Scientist: The target is a thioredoxin-like fold domain-containing protein from Methanosarcinales, possibly just one domain of it. The site in question spans helices and loops, mixing hydrophobic and charged side chains. Our binder is a nanobody, numbered sequentially along its chain rather than by an antibody scheme.

Target: MKHEIEIFTSGCYLCREAVEIVEKAKCSECTLTEYNLAEKCESEICLAKAKKYGIKAMPTIVVDGRIAIEGKPTVEKVKKVLGM

Starting nanobody: QVQLVESGGGLVQAGGSLRLSCAASGRTFNILLTGWFRQAPGKEREFVAVVYWSDGSTDYAHSVKGRFTISRDNAKNTVYLQMNSLKPEDTAVYYCAVVVPGDDGYAYMYWGQGTQVTVSS

Backbone model:
């Protein structure tokens, strides 16, 4: 029910759309953190997480520590991966 | 569509210095960042340093702050890692990586093949 959602972005237009779609589709108790790889990220966490998860393209959506969606999502796909 | 070539690795005594280079070629228009990672035998690949091309800002892993300096050559698609005061625990294969926008609205991360750094005690 409660999910930790991480989205890896680069400031691309598909990335901006993906963030908006995930914000609209996510559960009220879910958290969303954006890691923008085109900007300096506090405590080097963005690059460490991108390497840990094996991120190869942006946007990519990670749910509860596992890659769930590679590329621009749909509202339907986000709800499905969140069990909604 | 981006190739990265690391160079400058080798064998060095503890306390010594090395300078690594990461040269990017191919579709390198508007590189967003260049970073260095390393992997010691039996360990996971870890972050070392990054430079962001938009404003030139940098960041470093805590274990290398004050000893390593990342810099870029504005005239070339080349990034350097100056490694000073080397310790045996710095022994690893060092990899560079870049993030580059594609024509399709996505952005992509590319890795080099790695260069070996060995620090003897």

Colleague: Every structure and outcome here is a computed prediction, with no assay behind it. Each candidate is compared with the template, the best design so far. Initially that is the starting nanobody, which has no reliable docking position.

Scientist: What about the binder's Tyr52 to Ile in CDR2, with Met109 to Phe in CDR3? Neither has defined contacts yet.

Colleague: Predicted binding is about the same. The candidate still doesn't settle on the target, so the template stays.

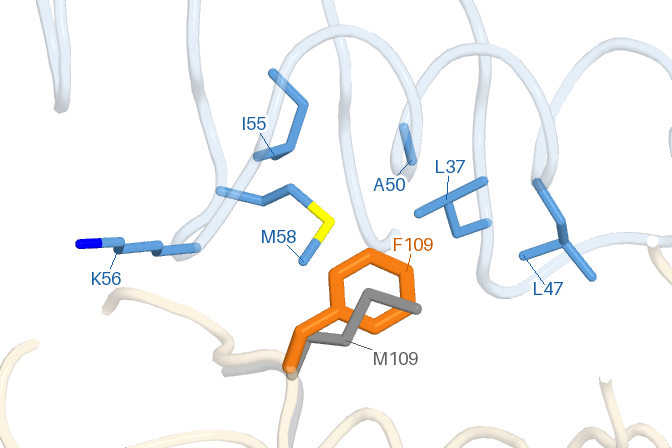
Met109 to Phe near target Leu37, Leu47 and Lys56, with the old side chain gray, the new one orange and target residues blue. Only one of the repeated predictions is pictured each time, with dashes for its possible hydrogen bonds; the discussion ignores those that don't recur across predictions.

Scientist: And Leu32 to Ile in CDR1 with Gly105 to Tyr in CDR3, again without known contacts?

Colleague: No real difference is expected. Ile32 meets target Ala38 and Tyr105 meets target Leu14, but these contacts bring no overall gain, and neither mutation is kept.

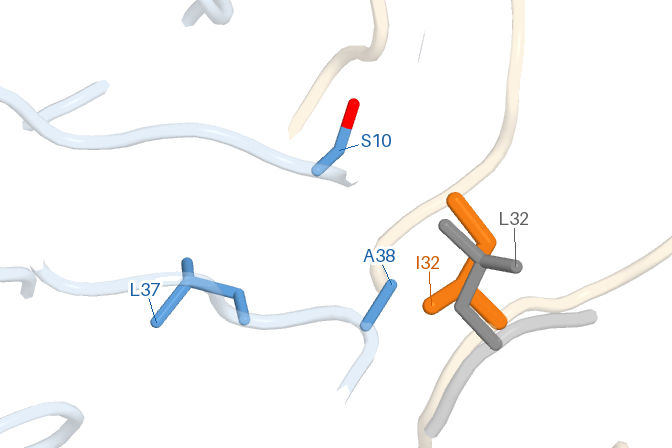
Leu32 to Ile near target Ser10, Leu37 and Ala38.

Scientist: Leu33 in CDR1 has no established partner either. What does Leu33 to Met do?

Colleague: It is expected to help, and this becomes the template. The nanobody now docks with Met33 against target Leu47. Methionine's longer, unbranched chain may reach that hydrophobic surface more easily.

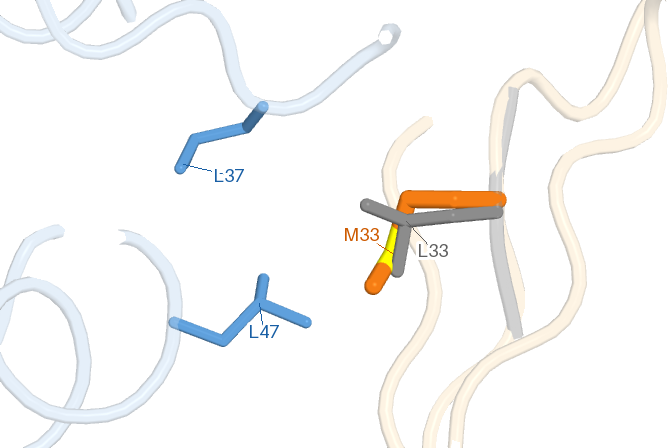
Leu33 to Met beside target Leu37 and Leu47.

Scientist: In CDR3, Ala107 lies against target Met58 and Met109 against target Lys56, each with a backbone-to-backbone hydrogen bond. What about Ala107 to Leu with Met109 to Val?

Colleague: Together they are expected to hurt badly, and the docking becomes unreliable. Leucine may crowd the paired backbones, or valine may cover too little surface; the two effects can't be separated.

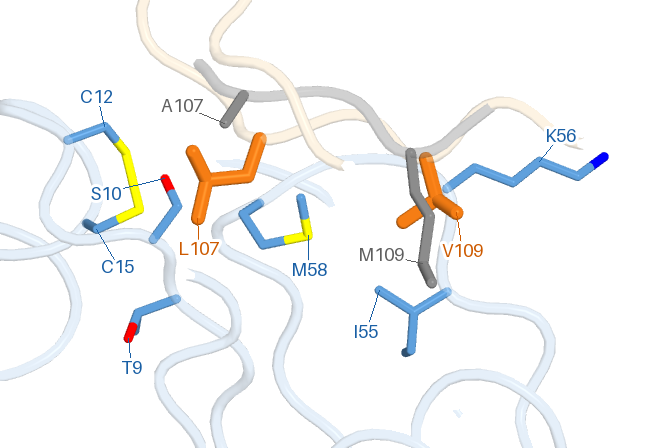
Ala107 to Leu and Met109 to Val, laid onto the template's pose near target Cys12, Lys56 and Met58.

Scientist: Suppose we combine Met33 to Leu, at the contact with target Leu47, and Pro101 to Phe, at a CDR3 position with no consistent contact?

Colleague: That is expected to be a weaker binder, with no settled position. Undoing the earlier methionine gain could explain it, though Phe101 may contribute.

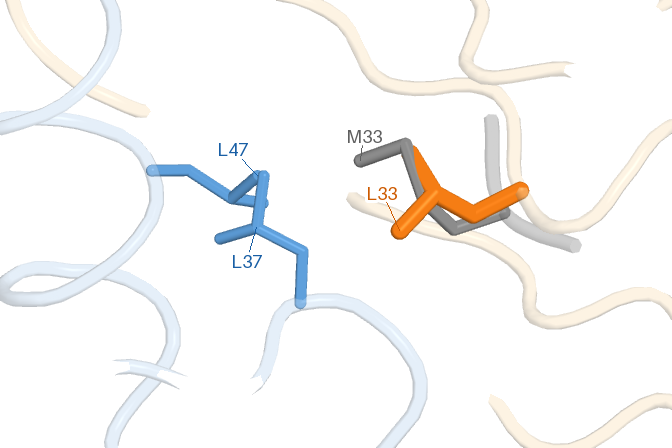
Met33 to Leu beside target Leu37 and Leu47.

Scientist: The binder's Tyr52 lies along target Ala38, Glu39 and Lys40, hydrogen bonding to the Glu39 backbone. How does Tyr52 to Gly fare?

Colleague: It is expected to hurt severely, leaving no dependable pose. Glycine offers neither a ring nor a hydroxyl, which probably leaves that target loop unsupported.

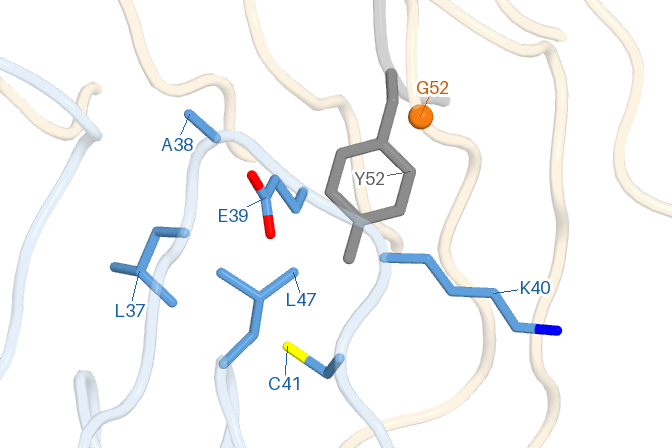
Tyr52 to Gly near target Ala38, Glu39 and Lys40.

Scientist: In CDR3, Tyr106 touches target Leu14 and Gly71. What about Tyr106 to Val?

Colleague: We expect a weaker binder, and its placement is uncertain. Valine is hydrophobic but perhaps too short to span those residues.

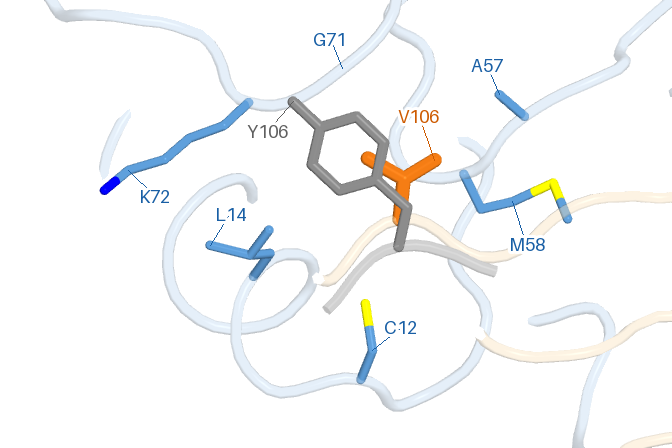
Tyr106 to Val near target Leu14, Met58 and Gly71.

Scientist: And Met33 to Tyr, where the methionine rests on target Leu47?

Colleague: That is expected to hurt a great deal, and the model cannot place the nanobody with confidence. With leucine also poorer here, the space seems to suit a slim, flexible chain over a branch or ring.

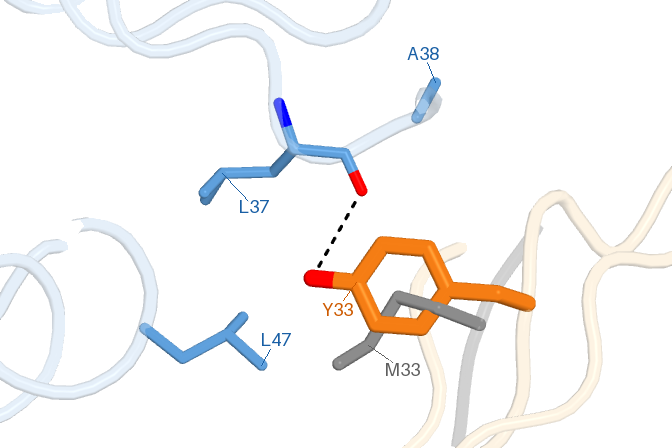
Met33 to Tyr near target Leu37, Ala38 and Leu47.

Scientist: What of Tyr52 to Arg, at the contact with target Ala38, Glu39 and Lys40?

Colleague: It is expected to hurt, again without a clear pose. Arginine could in principle pair with target Glu39, but it would also sit near target Lys40, and it probably can't reproduce the ring's packing.

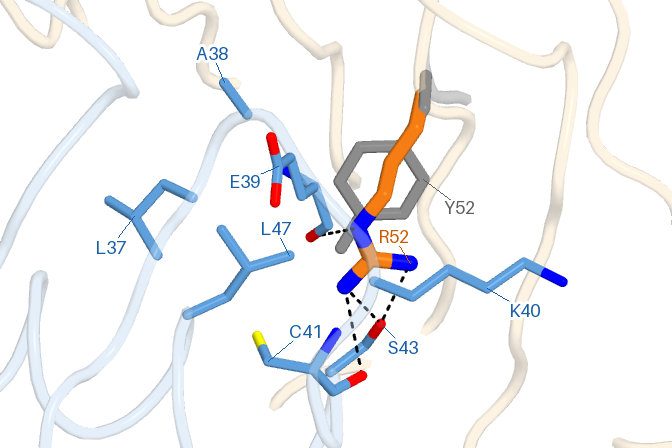
Tyr52 to Arg near target Glu39, Lys40 and Ser43.

Scientist: Met109 meets target Lys56 through packing and a backbone hydrogen bond. What happens with Met109 to Trp?

Colleague: This is expected to be a much stronger binder, and it is the new template. Trp109 keeps both interactions and adds target Leu37, Leu47 and Ala50, so its broad indole probably fills a hydrophobic hollow. Elsewhere, the binder's Phe47, Tyr52 and Asp59 all gain contacts with target Ser43.

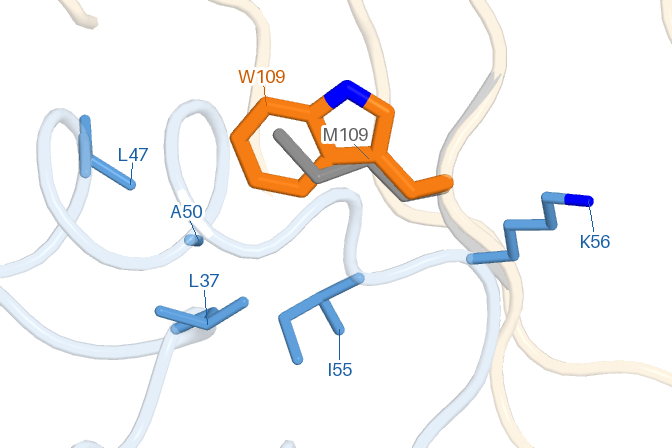
Met109 to Trp among target Leu37, Leu47, Ala50 and Lys56.

Scientist: Asp55 in CDR2 has no lasting contact, while Tyr106 now covers target Leu14, Met58, Pro59 and Gly71. What about Asp55 to Ser with Tyr106 to Met?

Colleague: The pair is expected to help, and both enter the template. Ser55 stays free, while Met106 keeps those contacts except Leu14. The binder's Gly105 gains a backbone hydrogen bond to target Leu14, and the binder's Glu44 forms a salt bridge with target Lys51.

There are costs: the binder's Asp59 nears the like-charged target Glu44, Met33 leaves target Leu47, and the binder's Phe47 and Tyr52 lose target Ser43. A flexible methionine may let CDR3 settle better, but neither mutation can take sole credit.

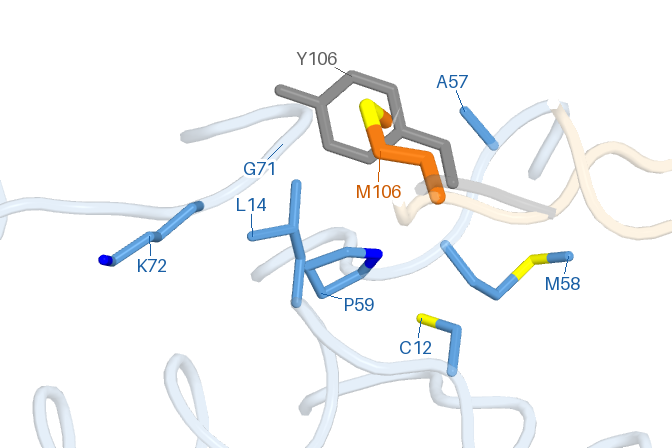
Tyr106 to Met near target Leu14, Met58, Pro59 and Gly71.

Scientist: Take Tyr52 to Phe with Gly105 to Ser. The tyrosine lines target Ala38 through Lys40, and the glycine has that bond to target Leu14.

Colleague: A far weaker binder is expected, with no trustworthy pose. The lost hydroxyl may matter, or position 105 may need a backbone shape that glycine adopts most easily.

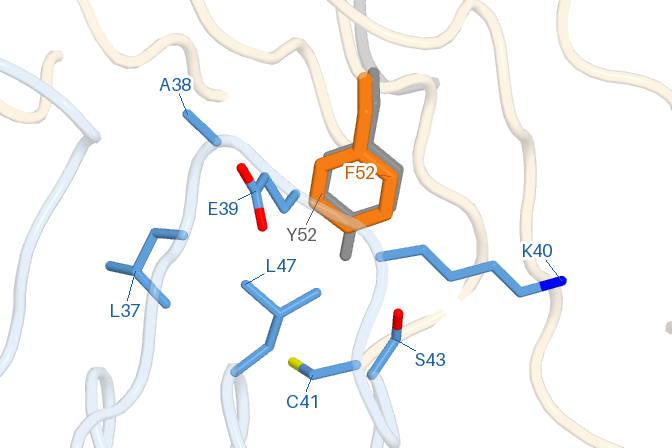
Tyr52 to Phe near target Ala38, Glu39, Lys40 and Ser43.

Scientist: In CDR3, Val99 and Ala107 both touch target Met58, with Ala107 also bonded to its backbone. How about Val99 to Tyr with Ala107 to Phe?

Colleague: They are expected to hurt greatly, and no stable placement emerges. Two added rings probably overcrowd the space around target Met58, though either might be enough.

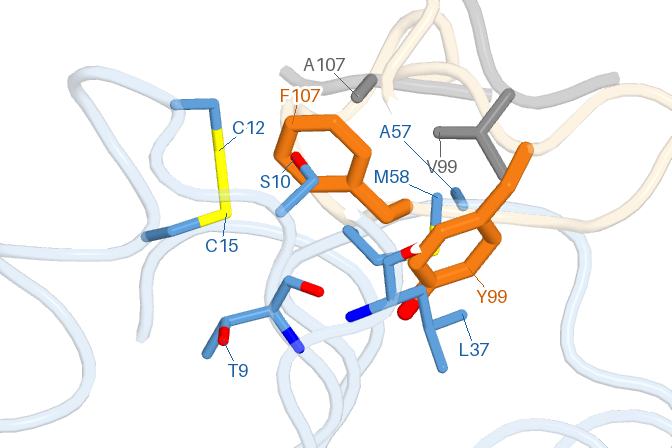
Ala107 to Phe and Val99 to Tyr, laid onto the template's pose near target Cys12, Leu37 and Met58.

Scientist: Phe29 in CDR1 makes no regular contact, and Val50 in CDR2 touches target Leu47. What about Phe29 to Ser with Val50 to Ala?

Colleague: This candidate is expected to be a stronger binder and becomes the template. Ser29 stays off the target, and the binder's Ala50 only grazes target Leu47. However, the binder's Met33 and Phe37 now reach that leucine, its Phe47 regains target Ser43, and its Asp59 no longer has the unfavorable approach to target Glu44. Trimming position 50 may let the neighbors close in, although Ser29 could contribute indirectly.

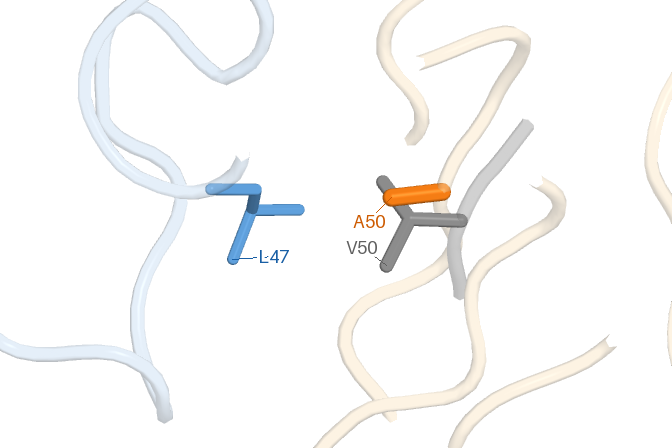
Val50 to Ala beside target Leu47.

Scientist: And Tyr108 to Leu, where the CDR3 tyrosine rests on target Ala57?

Colleague: That is expected to hurt. Leu108 still touches target Ala57, so the contacts don't explain the drop.

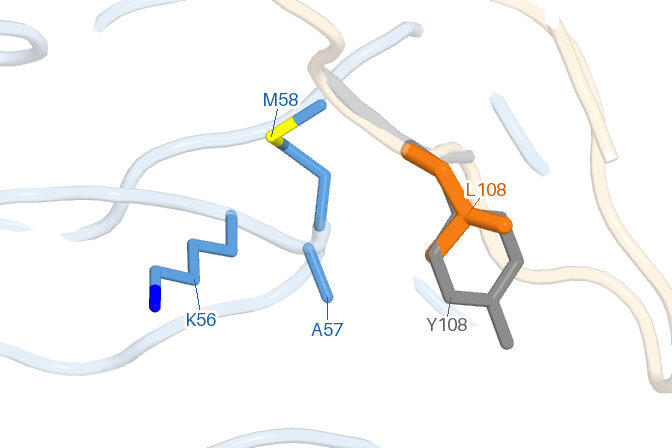
Tyr108 to Leu near target Lys56, Ala57 and Met58.

Scientist: In this template, Met106 touches target Leu14, Met58, Pro59 and Gly71. What does Met106 to Phe do?

Colleague: It is expected to be a much weaker binder. Phe106 touches the same residues, but Gly105 loses its hydrogen bond to target Leu14, and the binder's Arg45 approaches the likewise positive target Lys51. That bond was also absent with tyrosine at 106, so a rigid ring may hold the loop slightly out of place.

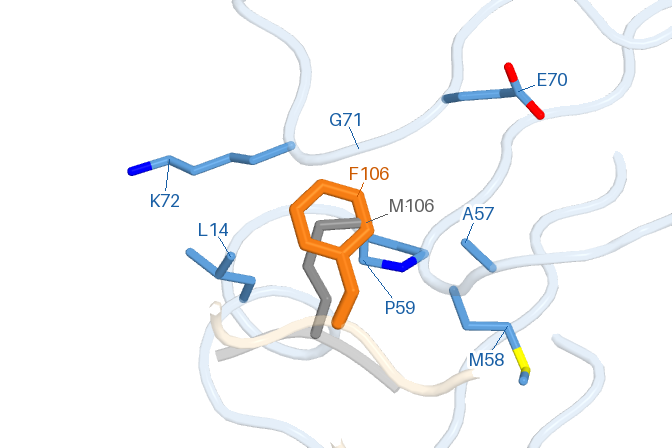
Met106 to Phe near target Leu14, Met58, Pro59 and Gly71.

Scientist: What about Tyr52 to Met with Ser57 to Gln in CDR2? Tyr52 covers target Ala38 through Lys40 and again hydrogen bonds to target Ser43, while Ser57 touches target Lys40.

Colleague: These are expected to hurt substantially, and the docking turns uncertain. Losing the ring and hydroxyl is a likely cause, given glycine and arginine at 52, but the longer Gln57 may also interfere.

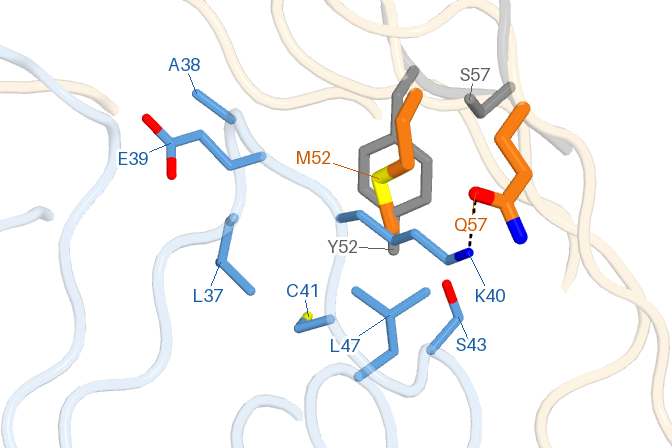
Tyr52 to Met and Ser57 to Gln near target Ala38, Glu39, Lys40 and Ser43.

Scientist: Trp109 sits against target Leu37, Leu47, Ala50 and Lys56. How does Trp109 to His compare?

Colleague: We expect a far weaker binder. His109 keeps the backbone bond to target Lys56 but none of the packing. The binder's Phe37 also loses target Lys51, and its Phe47 and Tyr52 lose target Ser43. A smaller, more polar ring apparently cannot fill the hollow.

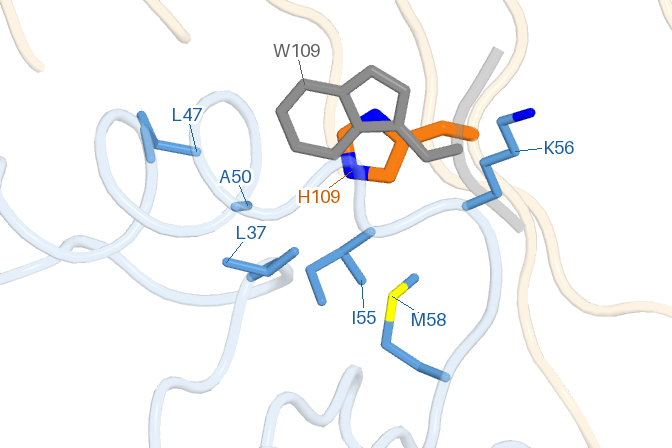
Trp109 to His near target Leu37, Leu47, Ala50 and Lys56.

Scientist: Which design comes out best overall?

Colleague: The template carrying Phe29 to Ser, Leu33 to Met, Val50 to Ala, Asp55 to Ser, Tyr106 to Met and Met109 to Trp. It is expected to be a much stronger binder than the start, with a confidently modelled interface.

Final nanobody: QVQLVESGGGLVQAGGSLRLSCAASGRTSNILMTGWFRQAPGKEREFVAAVYWSSGSTDYAHSVKGRFTISRDNAKNTVYLQMNSLKPEDTAVYYCAVVVPGDDGMAYWYWGQGTQVTVSS

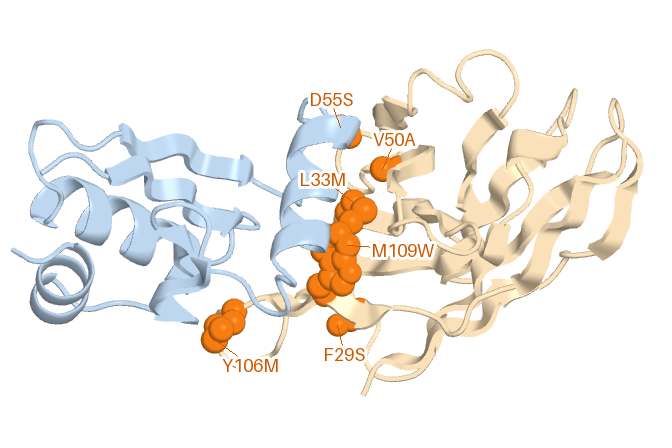
The final complex, with the target pale blue, the binder pale orange and side chains that differ from the start as orange spheres.

Scientist: So what does this target want from a binder?

Colleague: The predictions favor a large hydrophobic anchor, Trp109, against target Leu37, Leu47, Ala50 and Lys56. Beside it, CDR3 makes backbone bonds from binder positions 105, 107 and 109 to target Leu14, Met58 and Lys56. That stretch does best with Gly105, a long, flexible Met106, a small Ala107 and an aromatic Tyr108.

Around target Leu47, they favor a slim Met33, the framework's Phe37 and Phe47, and possibly a small residue at 50. The polar side calls for Tyr52 along target Ala38 through Lys40, supported by hydrogen bonds from the binder's Thr58, Asp59 and His62 to target Lys40, Ser43 and Glu44, respectively.

They argue against replacing Tyr52, shrinking the anchor, putting tyrosine at 33, or using valine or phenylalanine at 106. Extra bulk at 99 and 107 also looks unfavorable, though that evidence comes only from paired mutations.